The target is a cysteine methyltransferase from an Acidobacteriota bacterium: MDSAIIRNEIYRIVRKIPRGSVLSYGDIGRIVGTGPRQVAAAMRACPAGLPWHRVVGAGGTIRTPGEYAWIQRERLIAEGIRFRGRGFSYDLYRWKTGKYPH

The starting binder is a nanobody: QVQLVESGGGSVQAGGSLRLSCAASGSLSKGWIFGWFRQAPGKEREGVAALPIEDGQAYYANSVKGRFTVSLDNAKNTVYLQMNSLKPEDTALYYCAAFYDDPPTPAAGERNMYWGQGTQVTVSA

Backbone model:
């Protein structure tokens, strides 16, 4: 399968994640037919303007390092996600329409 | 490449105000976020405020909400931090930063991140 095609599908899904909702790297992978590592690699090459902050680690965790972690957390809080310690309840905020057609 | 130069630091009594400036050189586009961070002696660097260049809402640390305001002057390529009602615990070295709004990966943020040299803010009791 062409890696550029999979990458573009990942970006299409990420762009559609609504404010206040999230998807995990693993869930995006299941939608497009790839693994979480490949999703993470695609996110490293992500075009500007994608809501990258809505892509989270398993179970509602922030995986980004350093200052980016603070930015991601504050953006999610501003969108209505309630954190408990360093994470949040993924199932409460998971995009329920993650059955993206393709 | 982006270079950032902070100014406006100094000493002030508690309850006072200071305005920090951060002049950016180079081309800044809609994909950038300006941030202010601070580091007090013996503490880790912490986020203070951030402002996406593109029609974005500013973000503030809980400890400064209602007291600090971040703003951008696009014509001067300068971001400001207005600090009011200053407290001794605001004493720190304040850094301006510019982040390209890139995907969150362990290594990517470091490559798309520019820092100023820092400006000292000291608040006397």
């Amino acid at each position: 399968m062409d890696s550029a095609i999979i990458r573009n599908e990942i970006y299409r899904i990420v762009r559609k994640i609504p404010r206040g909702s999230v998807l995990s790297y693993g869930d995006i992978g299941r939608i497009v037919g790839t693994g979480p590592r490949q999703v993470a690699a695609a996110m490293r090459a992500c075009p500007a303007g994608l809501p990258w902050h809505r892509v989270v680690g398993a179970g509602g965790t922030i995986r980004t390092p350093g200052e980016y972690a603070w930015i991601q957390r504050e953006r999610l809080i501003a969108e209505g996600i309630r954190f408990r310690g360093r994470g949040f309840s993924y199932d409460l905020y998971r995009w329920k329409t993650g059955k993206y057609p393709h | 490449q982006v270079q950032l130069v902070e100014s406006g630091g100094g000493s002030v009594q508690a309850g006072g105000s200071l305005r920090l400036s951060c002049a950016a050189s180079g081309s800044l586009s809609k994909g950038w976020i300006f941030g202010w961070f601070r580091q007090a002696p013996g503490k880790e660097r912490e986020g203070v405020a951030a402002l996406p260049i593109e029609d974005g809402q500013a973000y503030y640390a809980n400890s400064v909400k209602g007291r600090f305001t971040v703003s951008l002057d696009n014509a001067k390529n300068t971001v400001y931090l207005q600090m009011n009602s200053l407290k001794p615990e605001d004493t720190a070295l304040y850094y301006c930063a510019a982040f390209y709004d890139d995907p969150p990966t362990p290594a990517a943020g470091e490559r798309n991140m520019y820092w100023g040299q820092g400006t000292q803010v000291t608040v006397s009791a």

Numbering runs sequentially along each chain, not by an antibody scheme. The site is largely helical. The binder's CDR3 loop meets target Arg44, Cys46, Ala48, Trp52, Tyr68 and Arg75, while its framework and CDR2 cover target Glu67, Trp70 and Glu74. All structures and outcomes here are computed predictions, not experimental findings. Below, edited residues belong to the binder and their contact partners to the target.

## Variant 1: D102S

Problem: Binder Asp102 hydrogen-bonds through its backbone to target Trp52. Does the D102S variant still hold onto the target as well?

Solution: Yes, and far better, the prediction says, making it the incumbent (the best design so far). Ser102 hydrogen-bonds to the Cys46 backbone, and its own backbone to Tyr68, though binder Asp101 and Pro103 lose some packing. This spot probably prefers an uncharged residue.

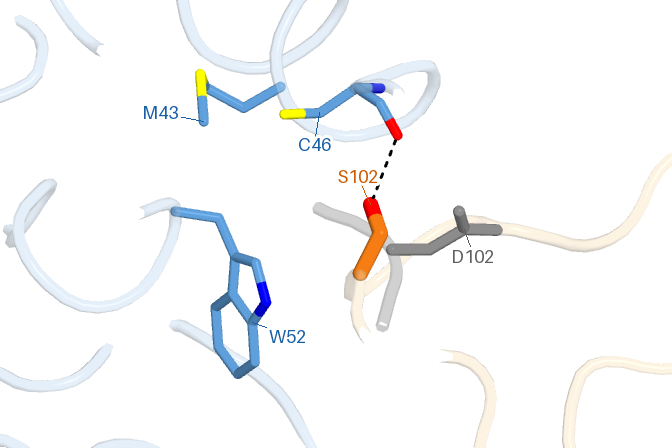
D102S beside target Met43, Cys46 and Trp52, with the old side chain gray, the new orange and target residues blue. Each close-up shows one of several predicted models, with close polar atoms joined by dashes; the discussion ignores those that don't recur across predictions.

## Variant 2: T105E

Problem: Binder Thr105 grazes target Arg44. Will T105E let the binder engage more strongly?

Solution: No, predicted strength is similar, and the incumbent stays. Glu105 forms a backbone-to-backbone hydrogen bond with Arg44, but no salt bridge.

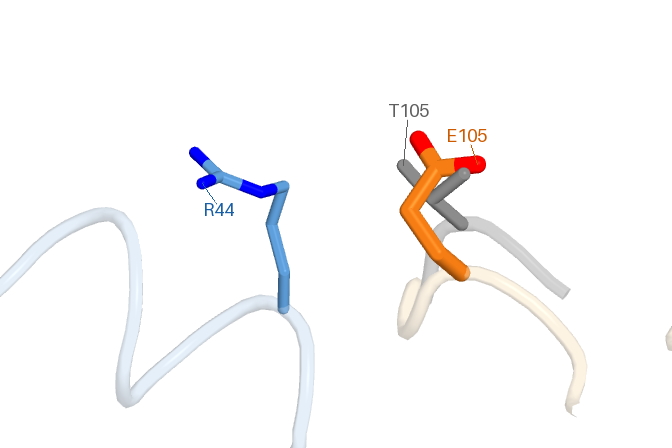
T105E beside target Arg44.

## Variant 3: T105V

Problem: T105V makes that same threonine near target Arg44 nonpolar. Is this variant a weaker or stronger partner?

Solution: Apparently neither, as modelled, so threonine remains. Valine also only brushes Arg44, suggesting that this side chain contributes little.

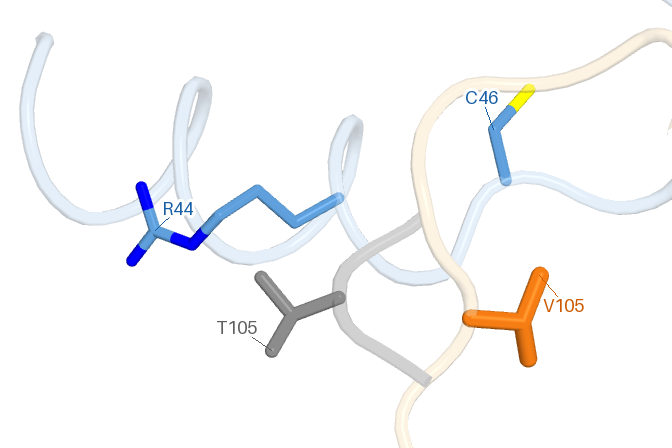
T105V near target Arg44 and Cys46, with the old binder overlaid on the new pose.

## Variant 4: F99L

Problem: In CDR3, Phe99 rests against target Glu67, Tyr68 and Ile71. Does F99L compromise recognition?

Solution: No, predicted recognition improves, and the edit is kept. Leu99 touches only Tyr68, so the contacts do not explain the gain.

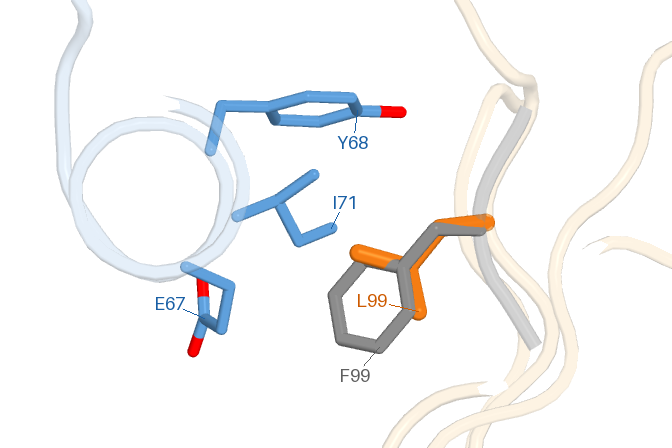
F99L beside target Glu67, Tyr68 and Ile71.

## Variant 5: D101S

Problem: Binder Asp101 forms a salt bridge with target Arg75 and hydrogen-bonds to Trp52 through both backbone and side chain. How should D101S rank against the incumbent?

Solution: Far below it in predicted binding, so aspartate stays. Serine keeps only the backbone bond, and binder Tyr59 loses its hydrogen bond to Arg75. The carboxylate probably anchors this polar network.

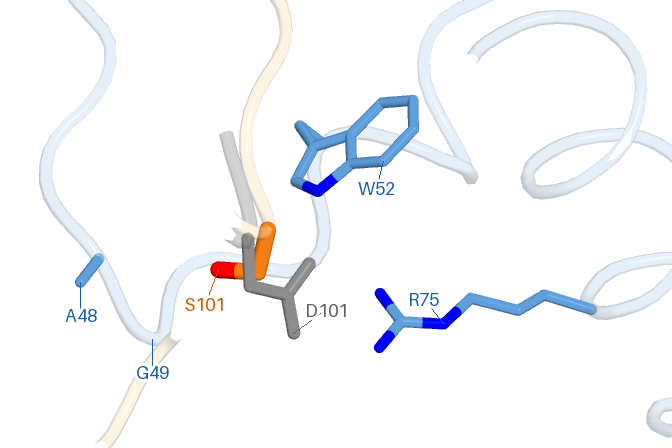
D101S among target Ala48, Gly49, Trp52 and Arg75.

## Variant 6: Y100F

Problem: Binder Tyr100 lies against target Ala48 and hydrogen-bonds to its backbone, while its own backbone bonds to Tyr68. Does the Y100F variant hold on as well?

Solution: Yes, about as well in the prediction, leaving the incumbent unchanged. Phenylalanine loses only the hydrogen bond to Ala48, so the hydroxyl seems dispensable.

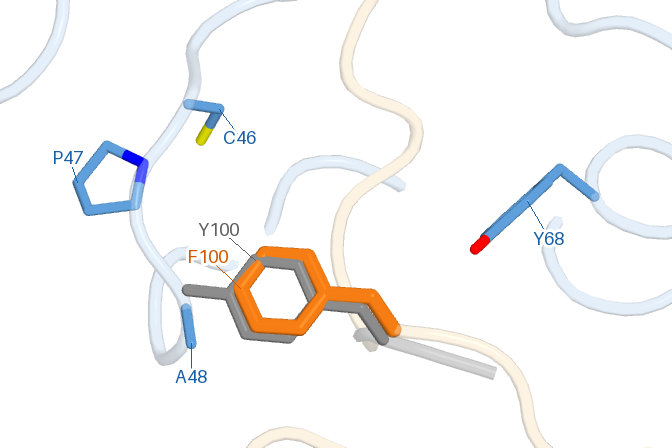
Y100F near target Cys46, Pro47, Ala48 and Tyr68.

## Variant 7: G31D and Y100F

Problem: Gly31, in CDR1, skims target Ala48, which binder Tyr100 also contacts. Will G31D with Y100F strengthen engagement?

Solution: Yes, computed binding is stronger, and both edits carry forward. Asp31 settles against Ala48, and Phe100 behaves as before. Since Y100F alone is neutral, the added contact at position 31 probably helps, at least alongside phenylalanine.

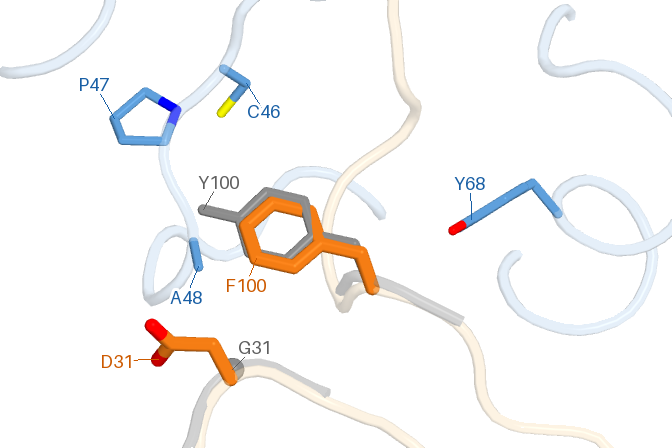
Y100F and G31D near target Cys46, Pro47, Ala48 and Tyr68.

## Variant 8: S102F

Problem: Binder Ser102 hydrogen-bonds to the backbone of target Cys46. Is the S102F variant a weaker or stronger partner?

Solution: Weaker, the prediction suggests, so serine stays. Phenylalanine trades that bond for packing against Cys46 and Trp52, while binder Phe100 loses contact with Ala48. The ring may be too bulky here.

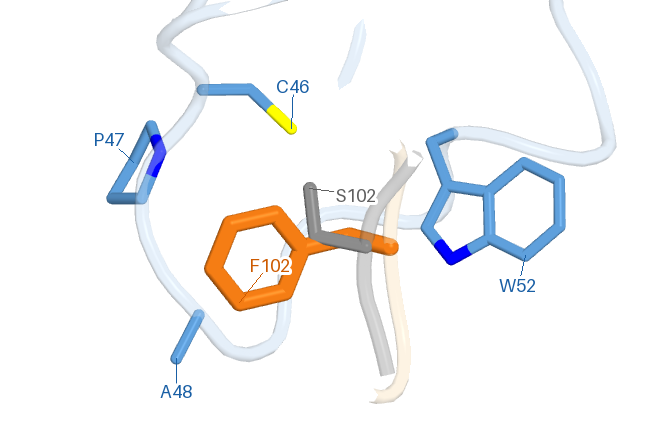
S102F among target Cys46, Pro47, Ala48 and Trp52.

## Variant 9: Y59R and S102I

Problem: Tyr59, in CDR2, lies across target Ile71, Glu74 and Arg75, and binder Ser102 bonds to Cys46. Do Y59R and S102I compromise recognition?

Solution: Yes, predicted recognition suffers greatly, and both are dropped. Arg59 touches only Glu74, while Ile102 meets Cys46 and makes a backbone hydrogen bond to Tyr68. Lost packing and a positive charge near Arg75 could be responsible, but neither edit is tested alone.

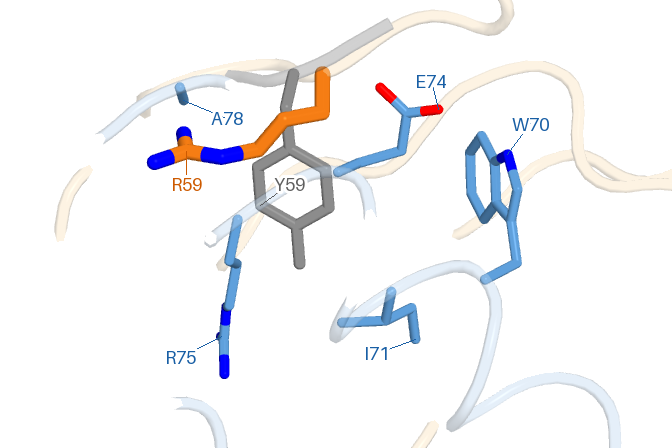
Y59R beside target Trp70, Ile71, Glu74, Arg75 and Ala78.

## Variant 10: T105V

Problem: Binder Thr105 now leans on target Arg44 and hydrogen-bonds to its backbone. Where should T105V rank against this incumbent?

Solution: Level with it in computed binding, so threonine remains. Valine loses the hydrogen bonding but touches both Arg44 and Ala45, perhaps an even exchange.

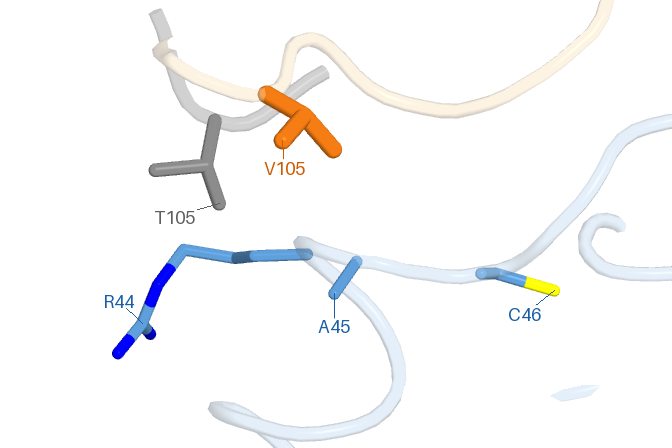
T105V beside target Arg44, Ala45 and Cys46.

## Variant 11: Y59I, S102V and P104V

Problem: Binder Tyr59 covers target Ile71, Glu74 and Arg75, while binder Ser102 bonds to Cys46 and binder Pro104 touches Tyr68. With Y59I, S102V and P104V, does the binder hold on as well?

Solution: Yes, and even better as modelled, giving a new incumbent. Ile59 adds Trp70 to tyrosine's contacts. Val102 nestles against Cys46, Ala48 and Trp52. Val104 meets Arg44 and Ala45, and binder Pro103 picks up Tyr68. Branched nonpolar side chains seem to fit these surfaces, though no single edit can take the credit.

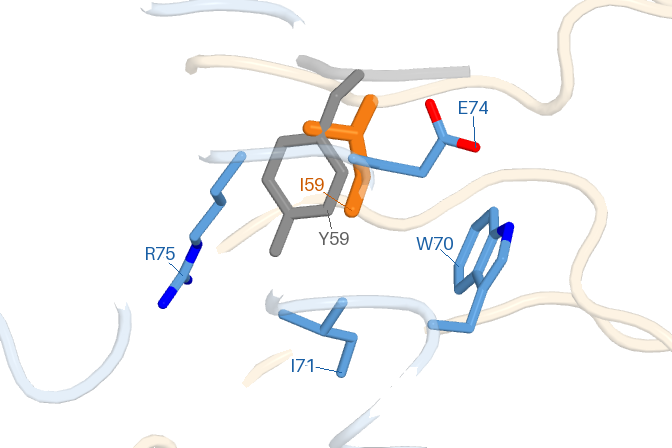
Y59I beside target Trp70, Ile71, Glu74 and Arg75.

## Variant 12: I59V

Problem: Binder Ile59 spans target Trp70, Ile71, Glu74 and Arg75. Will I59V let the binder engage more strongly?

Solution: No, about as strongly by prediction, and isoleucine stays. The shorter valine loses Ile71, while binder Val104 gains contact with Cys46, which may compensate.

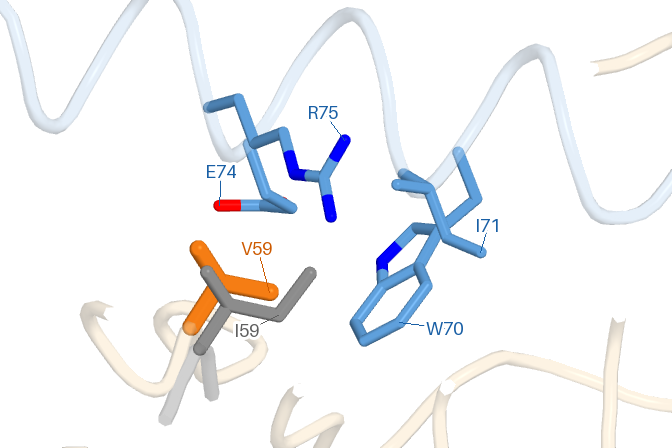
I59V beside target Trp70, Ile71, Glu74 and Arg75.

## Variant 13: V102F

Problem: Binder Val102 sits against target Cys46, Ala48 and Trp52. Is the V102F variant a weaker or stronger partner?

Solution: Weaker, it appears from the model, so valine stays. Phenylalanine keeps Cys46 and Trp52 and adds a backbone hydrogen bond to Tyr68, but loses Ala48. This again suggests a size limit.

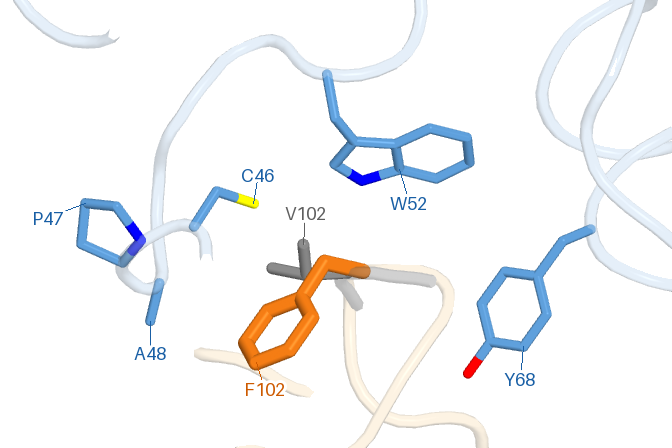
V102F among target Cys46, Pro47, Ala48, Trp52 and Tyr68.

## Variant 14: A50P, P103V and N112G

Problem: In CDR2, Ala50 touches target Trp70. In CDR3, Pro103 contacts target Trp52, Thr64 and Tyr68, and the Asn112 backbone bonds to Tyr68. Do A50P, P103V and N112G compromise recognition?

Solution: Yes, severely in the prediction, and none is kept. Pro50 and Gly112 preserve the old contacts, while Val103 swaps Tyr68 for Met43. Binder Phe37, Ile59 and Val102 lose target Trp70, Ile71 and Ala48, respectively. All three edits alter backbone flexibility, so together they may unsettle the fit.

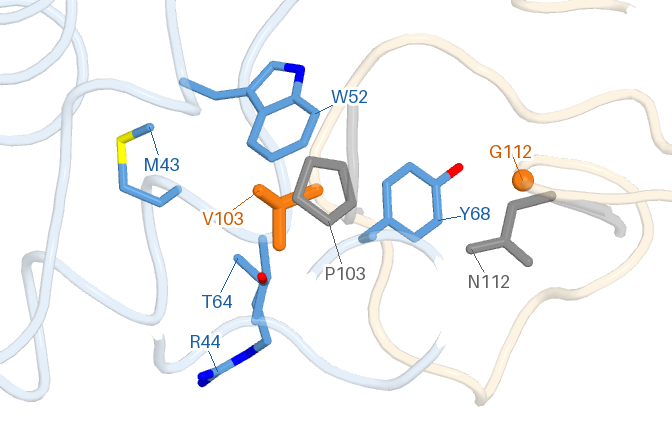
P103V and N112G near target Met43, Arg44, Trp52, Thr64 and Tyr68.

## Variant 15: P103V

Problem: Binder Pro103 rests on target Trp52, Thr64 and Tyr68. How should P103V alone rank against the incumbent?

Solution: Below it in expected binding, so proline stays. Valine loses Tyr68, and the proline ring probably also shapes the loop. The drop is smaller than with A50P and N112G included, suggesting that one or both add harm.

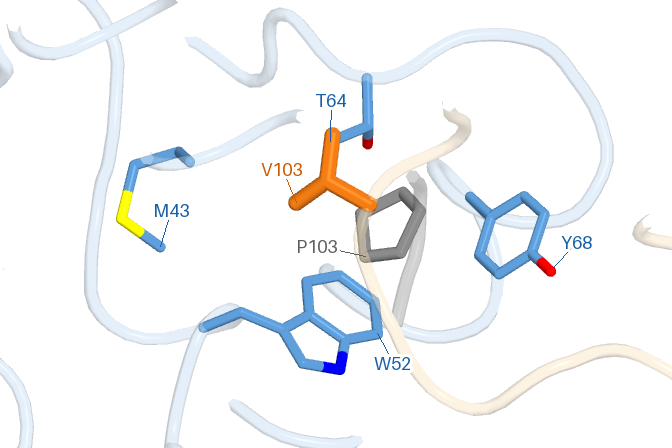
P103V among target Met43, Trp52, Thr64 and Tyr68.

## Variant 16: F100L

Problem: Binder Phe100 now contacts the target through a backbone hydrogen bond to Tyr68. Does the F100L variant hold on as well?

Solution: Yes, about as well by computation, and the incumbent stands. Leucine keeps that bond, so an aromatic ring seems unnecessary.

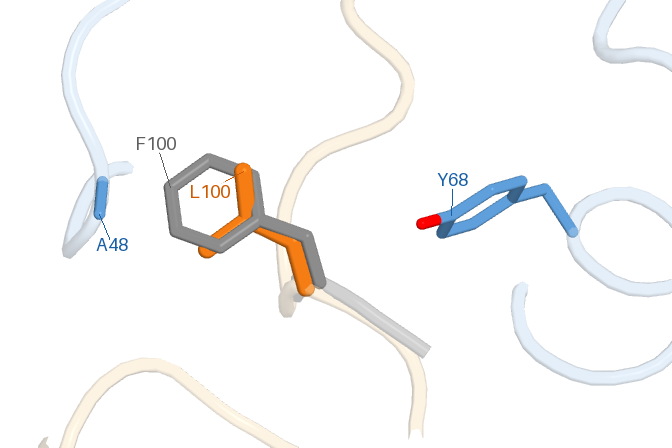
F100L beside target Ala48 and Tyr68.

## What the target wants

The best design comes from variant 11 and carries G31D, Y59I, F99L, Y100F, D102V and P104V relative to the start. It is predicted to bind far better than the starting nanobody, with a confidently modelled interface.

Its sequence is: QVQLVESGGGSVQAGGSLRLSCAASGSLSKDWIFGWFRQAPGKEREGVAALPIEDGQAIYANSVKGRFTVSLDNAKNTVYLQMNSLKPEDTALYYCAALFDVPVTPAAGERNMYWGQGTQVTVSA

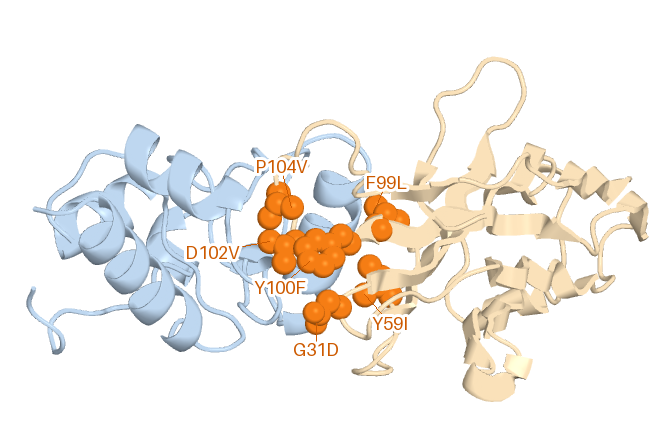
The whole final complex, with the target pale blue, the binder pale orange and side chains that differ from the start as orange spheres.

The predictions favor a polar anchor surrounded by compact nonpolar packing. Binder Asp101 supplies the anchor, holding target Arg75 and Trp52. Beside it, they favor leucine at 99 against target Tyr68, a modest uncharged residue such as serine or valine at 102 near target Cys46, and proline at 103.

Binder Ile59 on the target helix, Val104 against target Arg44 and Ala45, and Asp31 against target Ala48 are favored as parts of combinations, and valine serves about equally at 59. Binder positions 100 and 105 tolerate every substitution tried. The framework's Phe37, Arg45 and Trp115 surround target Glu67 but remain untested.

The predictions argue against removing the carboxylate at 101, placing aspartate or phenylalanine at 102, and exchanging the proline at 103 for valine. Arginine at 59, proline at 50 and glycine at 112 are also suspect, though each appears only alongside other edits.